The starting design is a 64-residue minibinder that lays its first strand alongside a strand of its target, a DUF2470 domain-containing protein from an unclassified Deinococcus. All structures and outcomes described here are computed predictions, not laboratory measurements.

Target sequence: MTTLPHLSAEEAAAIIDHVNEDHPAELLLLARAFTPAPTPDAAAVTALYPDGLDLQVTHAAGQDTYRVPFTTTDVPPKGRLRATVAAARAQLNEQP

Starting binder: QNFRVEHIRQVVLPDGEVLPPLIIPLVFPPGASIEEKARIAAEAIERNIAAAVAQHEEERRRRQ

Computed backbone of the complex, before any changes:
């Protein structure tokens, strides 16, 4: 298939559950790098799409939701998330 | 290169009516500071909410 495949609901839910349970620090990196949230306390994935995800970011003033695009779609969905986290780390290491 | 995210915003009018979720594109220049990202986001959010409310009011007037 040469186009971006659609995620099944079951596949998306499994990825969401795994990343929220096992990778909360990495999700916080996404919030810090790619969203305007001031000093975010936590982040969780609330939806997963073939080309991105919805990230719910918790901070002192409440919660906001952001749709974050993946940096690549040329790999399976877990690899897309991994690449996006790597980009977030790289961006944060470049900030003063 | 610029990077972008979309802020997904629920808008509730003073009378309690809930608008469809507003999707607000935010575009940040490379190397934008936390303060610059906050400024860009605040301006985009204010502009997009005002436009959505105005469009809703115009649609309501046309239905009357």
């Amino acid at each position: 298939m040469t186009t971006l495949p659609h995620l099944s609901a079951e596949e998306a839910a499994a990825i969401i559950d795994h990343v929220n349970e096992d990778h909360p620090a990495e999700l916080l990196l996404l919030a810090r790098a790619f969203t305007p949230a001031p000093t975010p306390d936590a982040a969780a994935v609330t939806a997963l799409y073939p080309d991105g995800l919805d990230l719910q970011v918790t901070h002192a003033a409440g919660q906001d939701t952001y749709r974050v695009p993946f940096t690549t779609t040329d790999v399976p969905p877990k690899g897309r998330l991994r690449a996006t986290v790597a980009a977030a780390r790289a961006q944060l290491n470049e900030q003063p | 290169q610029n990077f972008r995210v979309e802020h997904i915003r629920q808008v509730v009018l003073p009378d309690g009516e809930v608008l469809p979720p507003l999707i607000i594109p935010l575009v940040f220049p490379p190397g934008a500071s936390i303060e610059e990202k906050a400024r860009i986001a605040a301006e985009a959010i204010e502009r997009n909410i005002a436009a959505a409310v105005a469009q809703h009011e115009e649609e309501r007037r046309r239905r009357q």

Binder E6 and I8 pair the strands through backbone hydrogen bonds to target R67 and T65. Binder F3 and V5 lean on target F34, while H7 lies against target D64 and Y66. Nearby, binder L26, F28, K37 and A41 gather around P36 in a target loop. Every swap below is made in the binder.

## Variant 1: F3Y/V5F/A38V

Is binding predicted to be tighter or looser after F3Y/V5F/A38V?

Result: Far looser, in the prediction. F3 and V5 normally meet target F34, and binder A38 grazes target P36. With all three enlarged, the binder has no reliable placement. Crowding is plausible, but no single swap can be blamed.

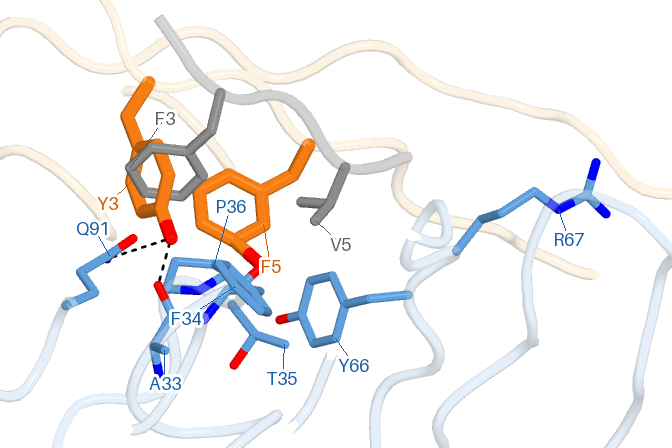
V5F and F3Y near target F34 and Y66, with old side chains gray, new ones orange and target residues blue. Dashes in these pictures mark polar contacts in a single prediction; some don't hold up in repeat predictions, and the text doesn't count them.

## Variant 2: L26W

With L26W, would the binder be expected to hold on more firmly?

Result: No, the expected hold is much weaker. L26, on the second strand, fits against target P36 and Y66. Tryptophan leaves the docking uncertain, suggesting that its double ring is too bulky here.

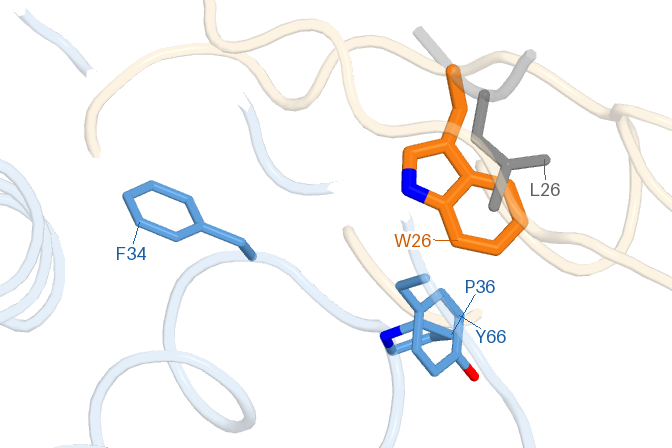
L26W beside target F34, P36 and Y66.

## Variant 3: V5T/I8K/F28L

Suppose V5T/I8K/F28L were present. Would predicted binding be poorer?

Result: Yes, it is predicted to be far poorer. The original side chains touch target F34 and V68, T65 and R67, and P36, respectively. No dependable complex emerges, perhaps because the swaps together remove too much nonpolar surface.

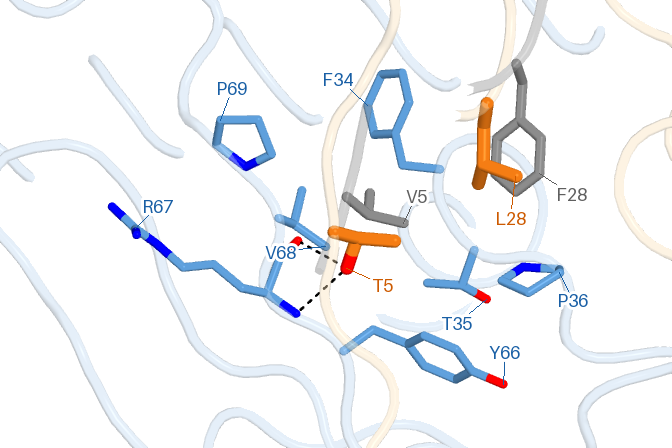
V5T and F28L with target F34, P36 and V68.

## Variant 4: V5I

Would V5I give us a better predicted binder than we have now?

Result: Yes, a better one, as modelled. Valine touches target F34 and V68; isoleucine keeps V68 and trades F34 for T35 and Y66. Its extra carbon probably fills the space between the target's loop and strand more fully. V5I enters the running best.

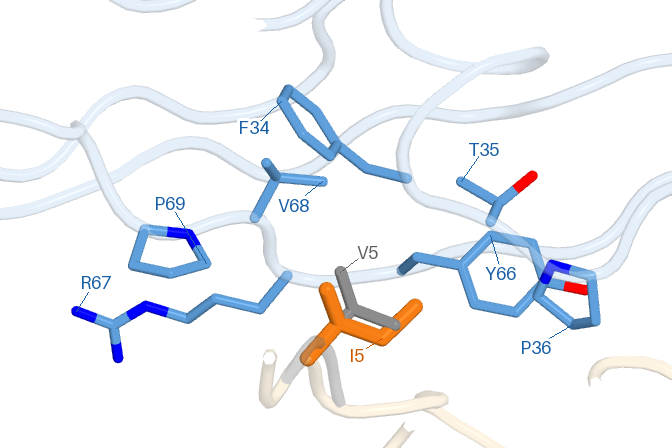
V5I among target F34, T35, Y66 and V68.

## Variant 5: F3L/R4I/A41I

Does F3L/R4I/A41I leave predicted binding intact?

Result: No, it severely impairs modelled binding. Beforehand, F3 meets target F34, R4 skims target P69, and A41 rests against target P36. Afterward, the binder cannot be placed with confidence, so contacts cannot identify the cause.

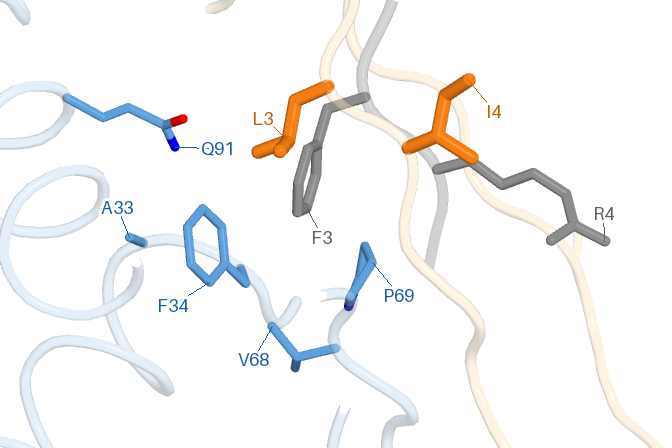
F3L and R4I near target F34 and P69.

## Variant 6: E6Q

Should E6Q count as a predicted gain in binding?

Result: No, it is predicted to lose binding. Glutamine keeps the backbone hydrogen bond to target R67 and even adds packing there, so the contacts do not explain the loss. Removing a negative charge near that arginine may matter.

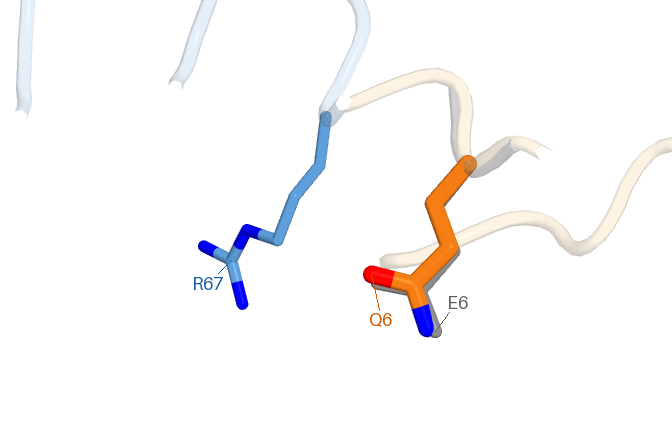
E6Q beside target R67.

## Variant 7: F3R/I8L

Tighter or looser modelled binding after F3R/I8L?

Result: Much looser, as modelled. Arginine still touches target F34, but brings a charge to a nonpolar contact. Leucine keeps the backbone bond and packing with target T65 while losing R67. Either change could be costly.

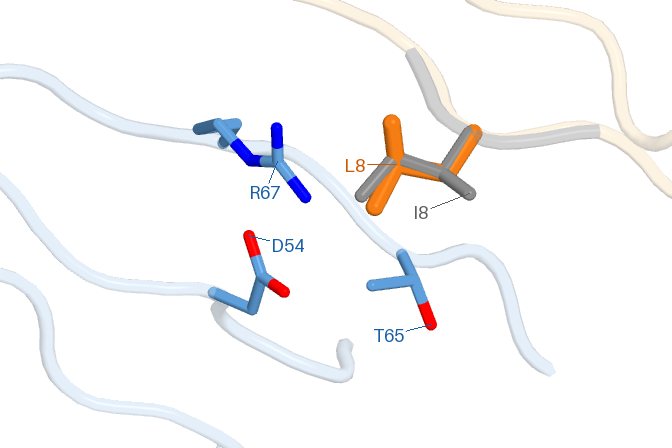
I8L with target D54, T65 and R67.

## Variant 8: E6L/H7N/I34R

Given E6L/H7N/I34R, would the predicted grip be firmer?

Result: No, the predicted grip is far weaker. E6 and H7 line the target strand, while I34, on the binder's first helix, covers target P36, A37 and P38. With both patches altered, no trustworthy arrangement remains to show which matters more.

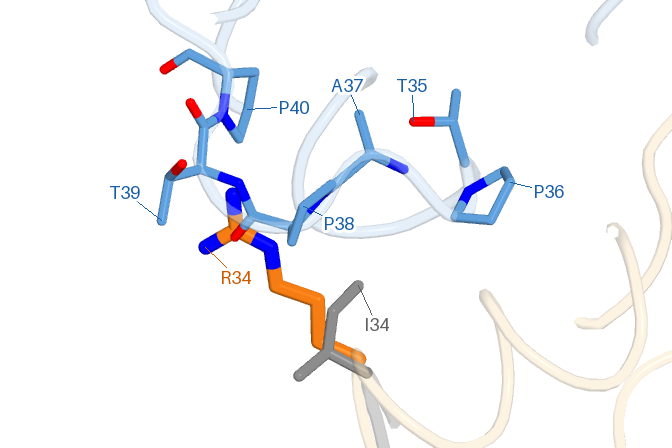
I34R, laid onto the earlier design's pose, near target P36, A37 and P38.

## Variant 9: F3L/P21E/A38M

Suppose the binder carried F3L/P21E/A38M. Would predicted binding be poorer?

Result: No, it is predicted to be better. L3 retains the contact with target F34, and binder loop position 21 has no lasting target contact before or after. Where alanine only brushes target P36, M38 reaches target P38. That added nonpolar contact may help, though its effect is not isolated. All three swaps join the running best.

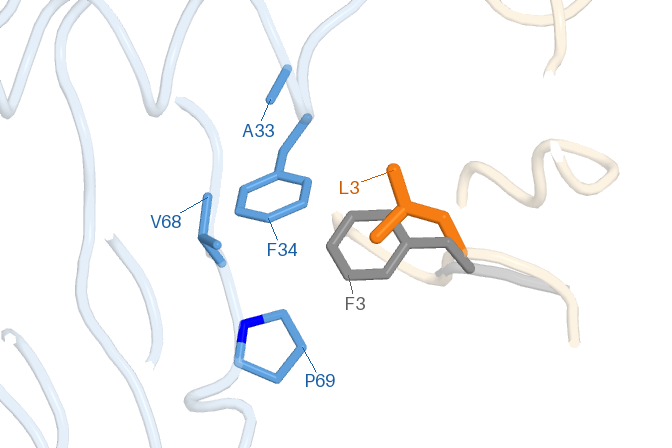
F3L near target A33, F34 and V68.

## Variant 10: E6D/I34A

Would making E6D/I34A give us a better predicted binder?

Result: No, a much worse one, by prediction. D6 preserves the charge and the backbone bond to target R67, but alanine loses I34's contacts with target P36 and P38. Uncovering those prolines is a likely cost, although the shorter acid may contribute.

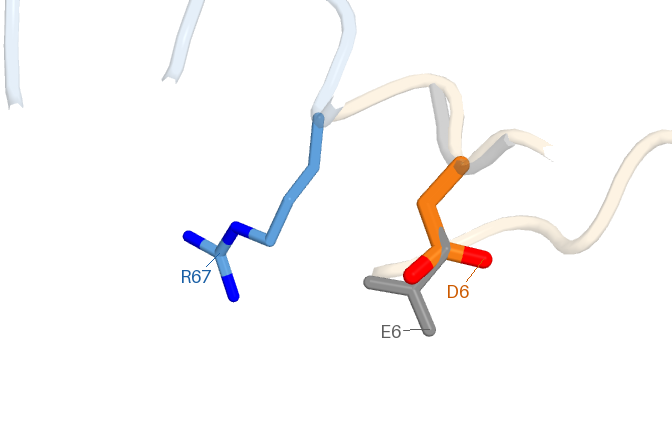
E6D beside target R67.

## Variant 11: L3F/I34E/A41L

Does L3F/I34E/A41L leave computed binding intact?

Result: No, computed binding falls sharply, and the binder's position becomes uncertain. L3F restores the original neighbour of target F34. The other swaps put charge and bulk where I34 and A41 meet target P36, and either could disturb that fit.

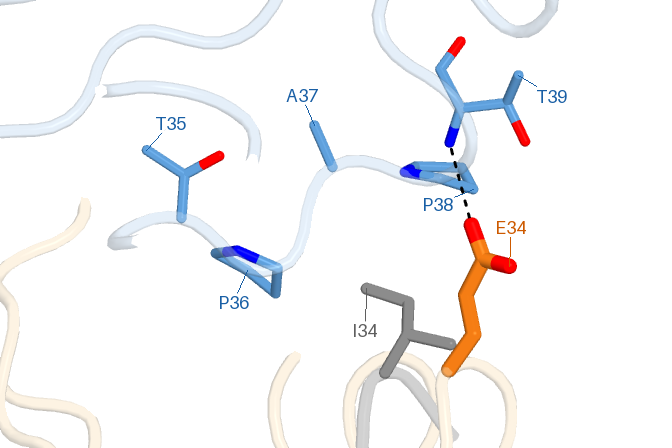
I34E near target P36, A37 and P38.

## Variant 12: R4Y/L26I/K37Y

Should we expect R4Y/L26I/K37Y to gain binding?

Result: No, a large loss is predicted, with no convincing docking. In the running best, R4 hardly reaches target P69, L26 touches target P36 and Y66, and K37 hydrogen-bonds to the backbone of target A33. Disturbing the latter two sites seems likelier to matter.

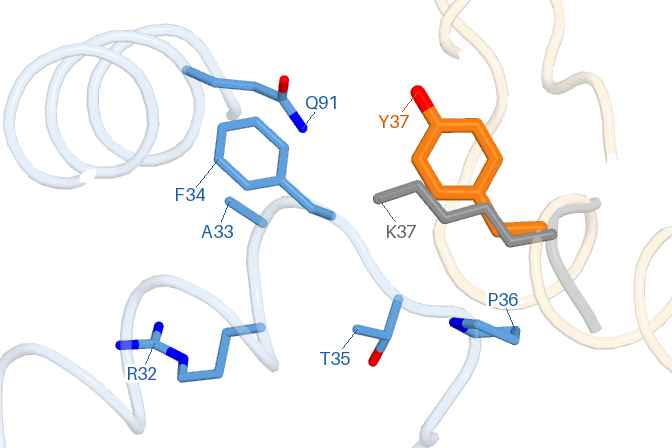
K37Y, laid onto the earlier design's pose, near target A33 and P36.

## Variant 13: K37R

Tighter or looser predicted binding after K37R?

Result: Neither, really; the prediction is about the same. Arginine keeps lysine's contacts with target A33 and P36 and adds hydrogen bonds to the backbone of target R32 and T35. Those bonds may only repay the cost of shedding water. The running best keeps lysine.

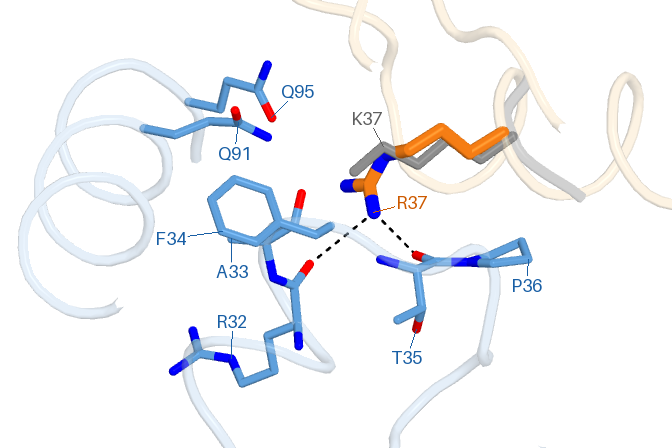
K37R with target R32, A33, T35 and P36.

## Variant 14: I5L/I8R

With I5L/I8R, would the modelled binder hold on more firmly?

Result: No, much less firmly, as modelled. L5 keeps target T35 and Y66 and adds F34. R8 forms a salt bridge with target D54, but replaces isoleucine's packing against target R67 with a nearby positive charge. Repulsion may outweigh the bridge, though leucine's different shape could also hurt.

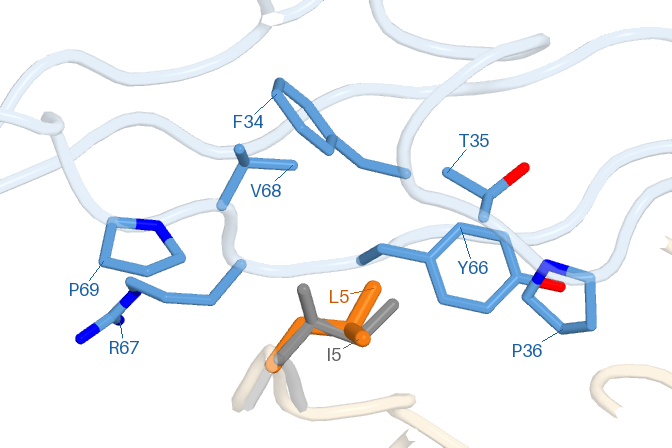
I5L among target F34, T35 and Y66.

## Variant 15: H7Q/I8Y

Suppose H7Q/I8Y were present. Would we expect a poorer binder?

Result: No, a better one is predicted. Q7 exchanges histidine's hydrogen bond to the target T65 backbone for one to target D64, staying against Y66. Y8 keeps isoleucine's contacts, adds packing with target D54 and Y66, and hydrogen-bonds to D54. Binder R9 also gains a salt bridge to target D64. This broader network plausibly explains the gain, and both swaps enter the running best.

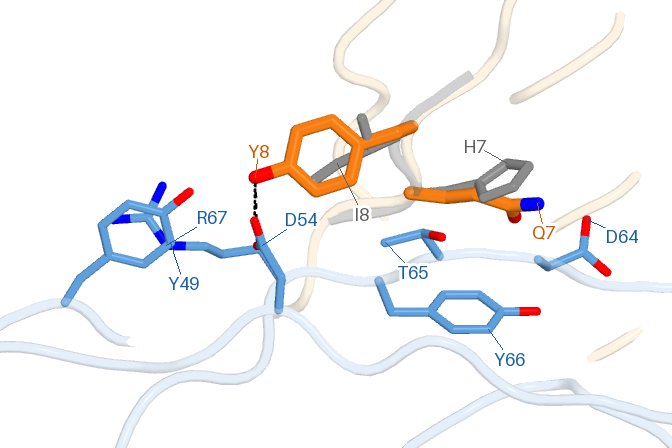
I8Y and H7Q with target D54, D64, Y66 and R67.

## Variant 16: Y8Q

Would Y8Q give us a better predicted binder than the running best?

Result: No, the prediction is worse. Glutamine retains the hydrogen bonds to target D54 and T65 but loses the ring's packing against D54, Y66 and R67. Although binder K37 gains a bond to the target R32 backbone, tyrosine's broad surface appears to be worth more.

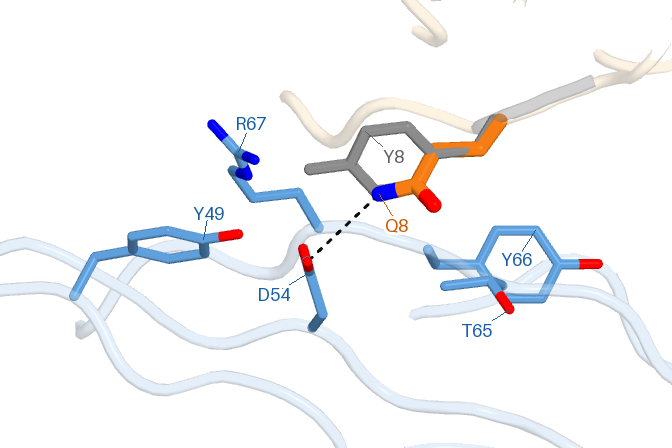
Y8Q near target D54, T65, Y66 and R67.

## Variant 17: Q7L/Y8Q/A41L

Does Q7L/Y8Q/A41L leave predicted binding intact?

Result: No, predicted binding is badly impaired, and no reliable complex forms. Y8Q is already unfavorable alone. In addition, L7 cannot make glutamine's side-chain hydrogen bond to target D64, and L41 may crowd target P36.

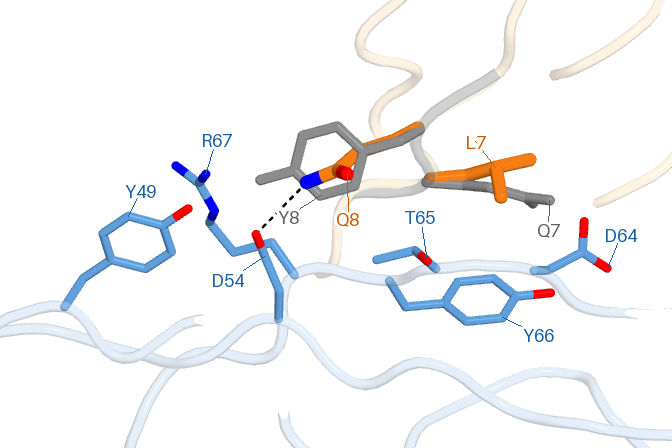
Y8Q and Q7L with target D54, D64 and Y66.

## Variant 18: E6R/K37M

Should E6R/K37M count as a predicted gain in binding?

Result: No, the computed loss is large, and the docking is unresolved. R6 would bring positive charge toward target R67, while methionine cannot donate lysine's hydrogen bond to target A33. Their effects cannot be separated.

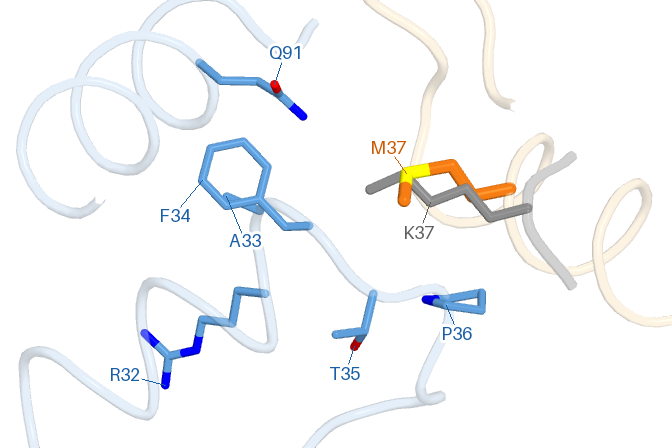
K37M near target R32, A33 and P36.

## What this target wants

The best design overall carries F3L/V5I/H7Q/I8Y/P21E/A38M. It is predicted to bind far better than the start, with a confidently modelled interface.

Final binder: QNLRIEQYRQVVLPDGEVLPELIIPLVFPPGASIEEKMRIAAEAIERNIAAAVAQHEEERRRRQ

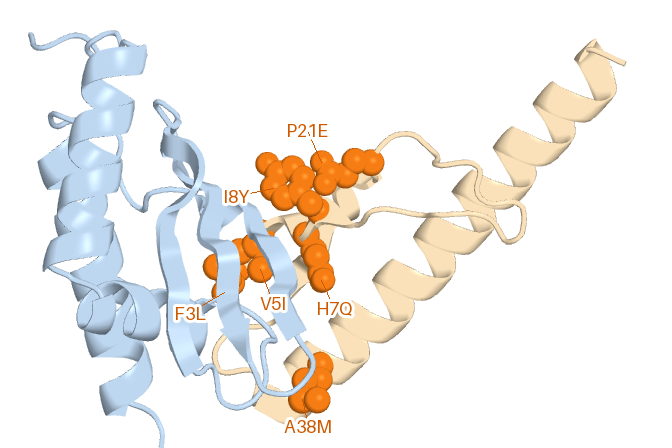
The final complex, with the target pale blue, the binder pale orange and side chains that differ from the start as orange spheres.

The predictions favor a binder strand paired through positions 6 and 8 with target R67 and T65. Single swaps support isoleucine over valine at 5, against target T35 and Y66; glutamate over glutamine at 6; and tyrosine over glutamine at 8, where it combines broad packing with a hydrogen bond to target D54. The best model also places nonpolar L3 against target F34, and polar Q7 and positive R9 beside target D64.

Around target P36 and P38, the predictions favor a nonpolar cover from binder L26, F28, I34, M38 and a small A41, with lysine or arginine at 37 bonding to the target backbone.

They disfavor tryptophan at binder position 26. More tentatively, because these swaps come only in combinations, they disfavor enlarging A41, shrinking or charging I34, and placing positive side chains at 6 or 8, next to target R67.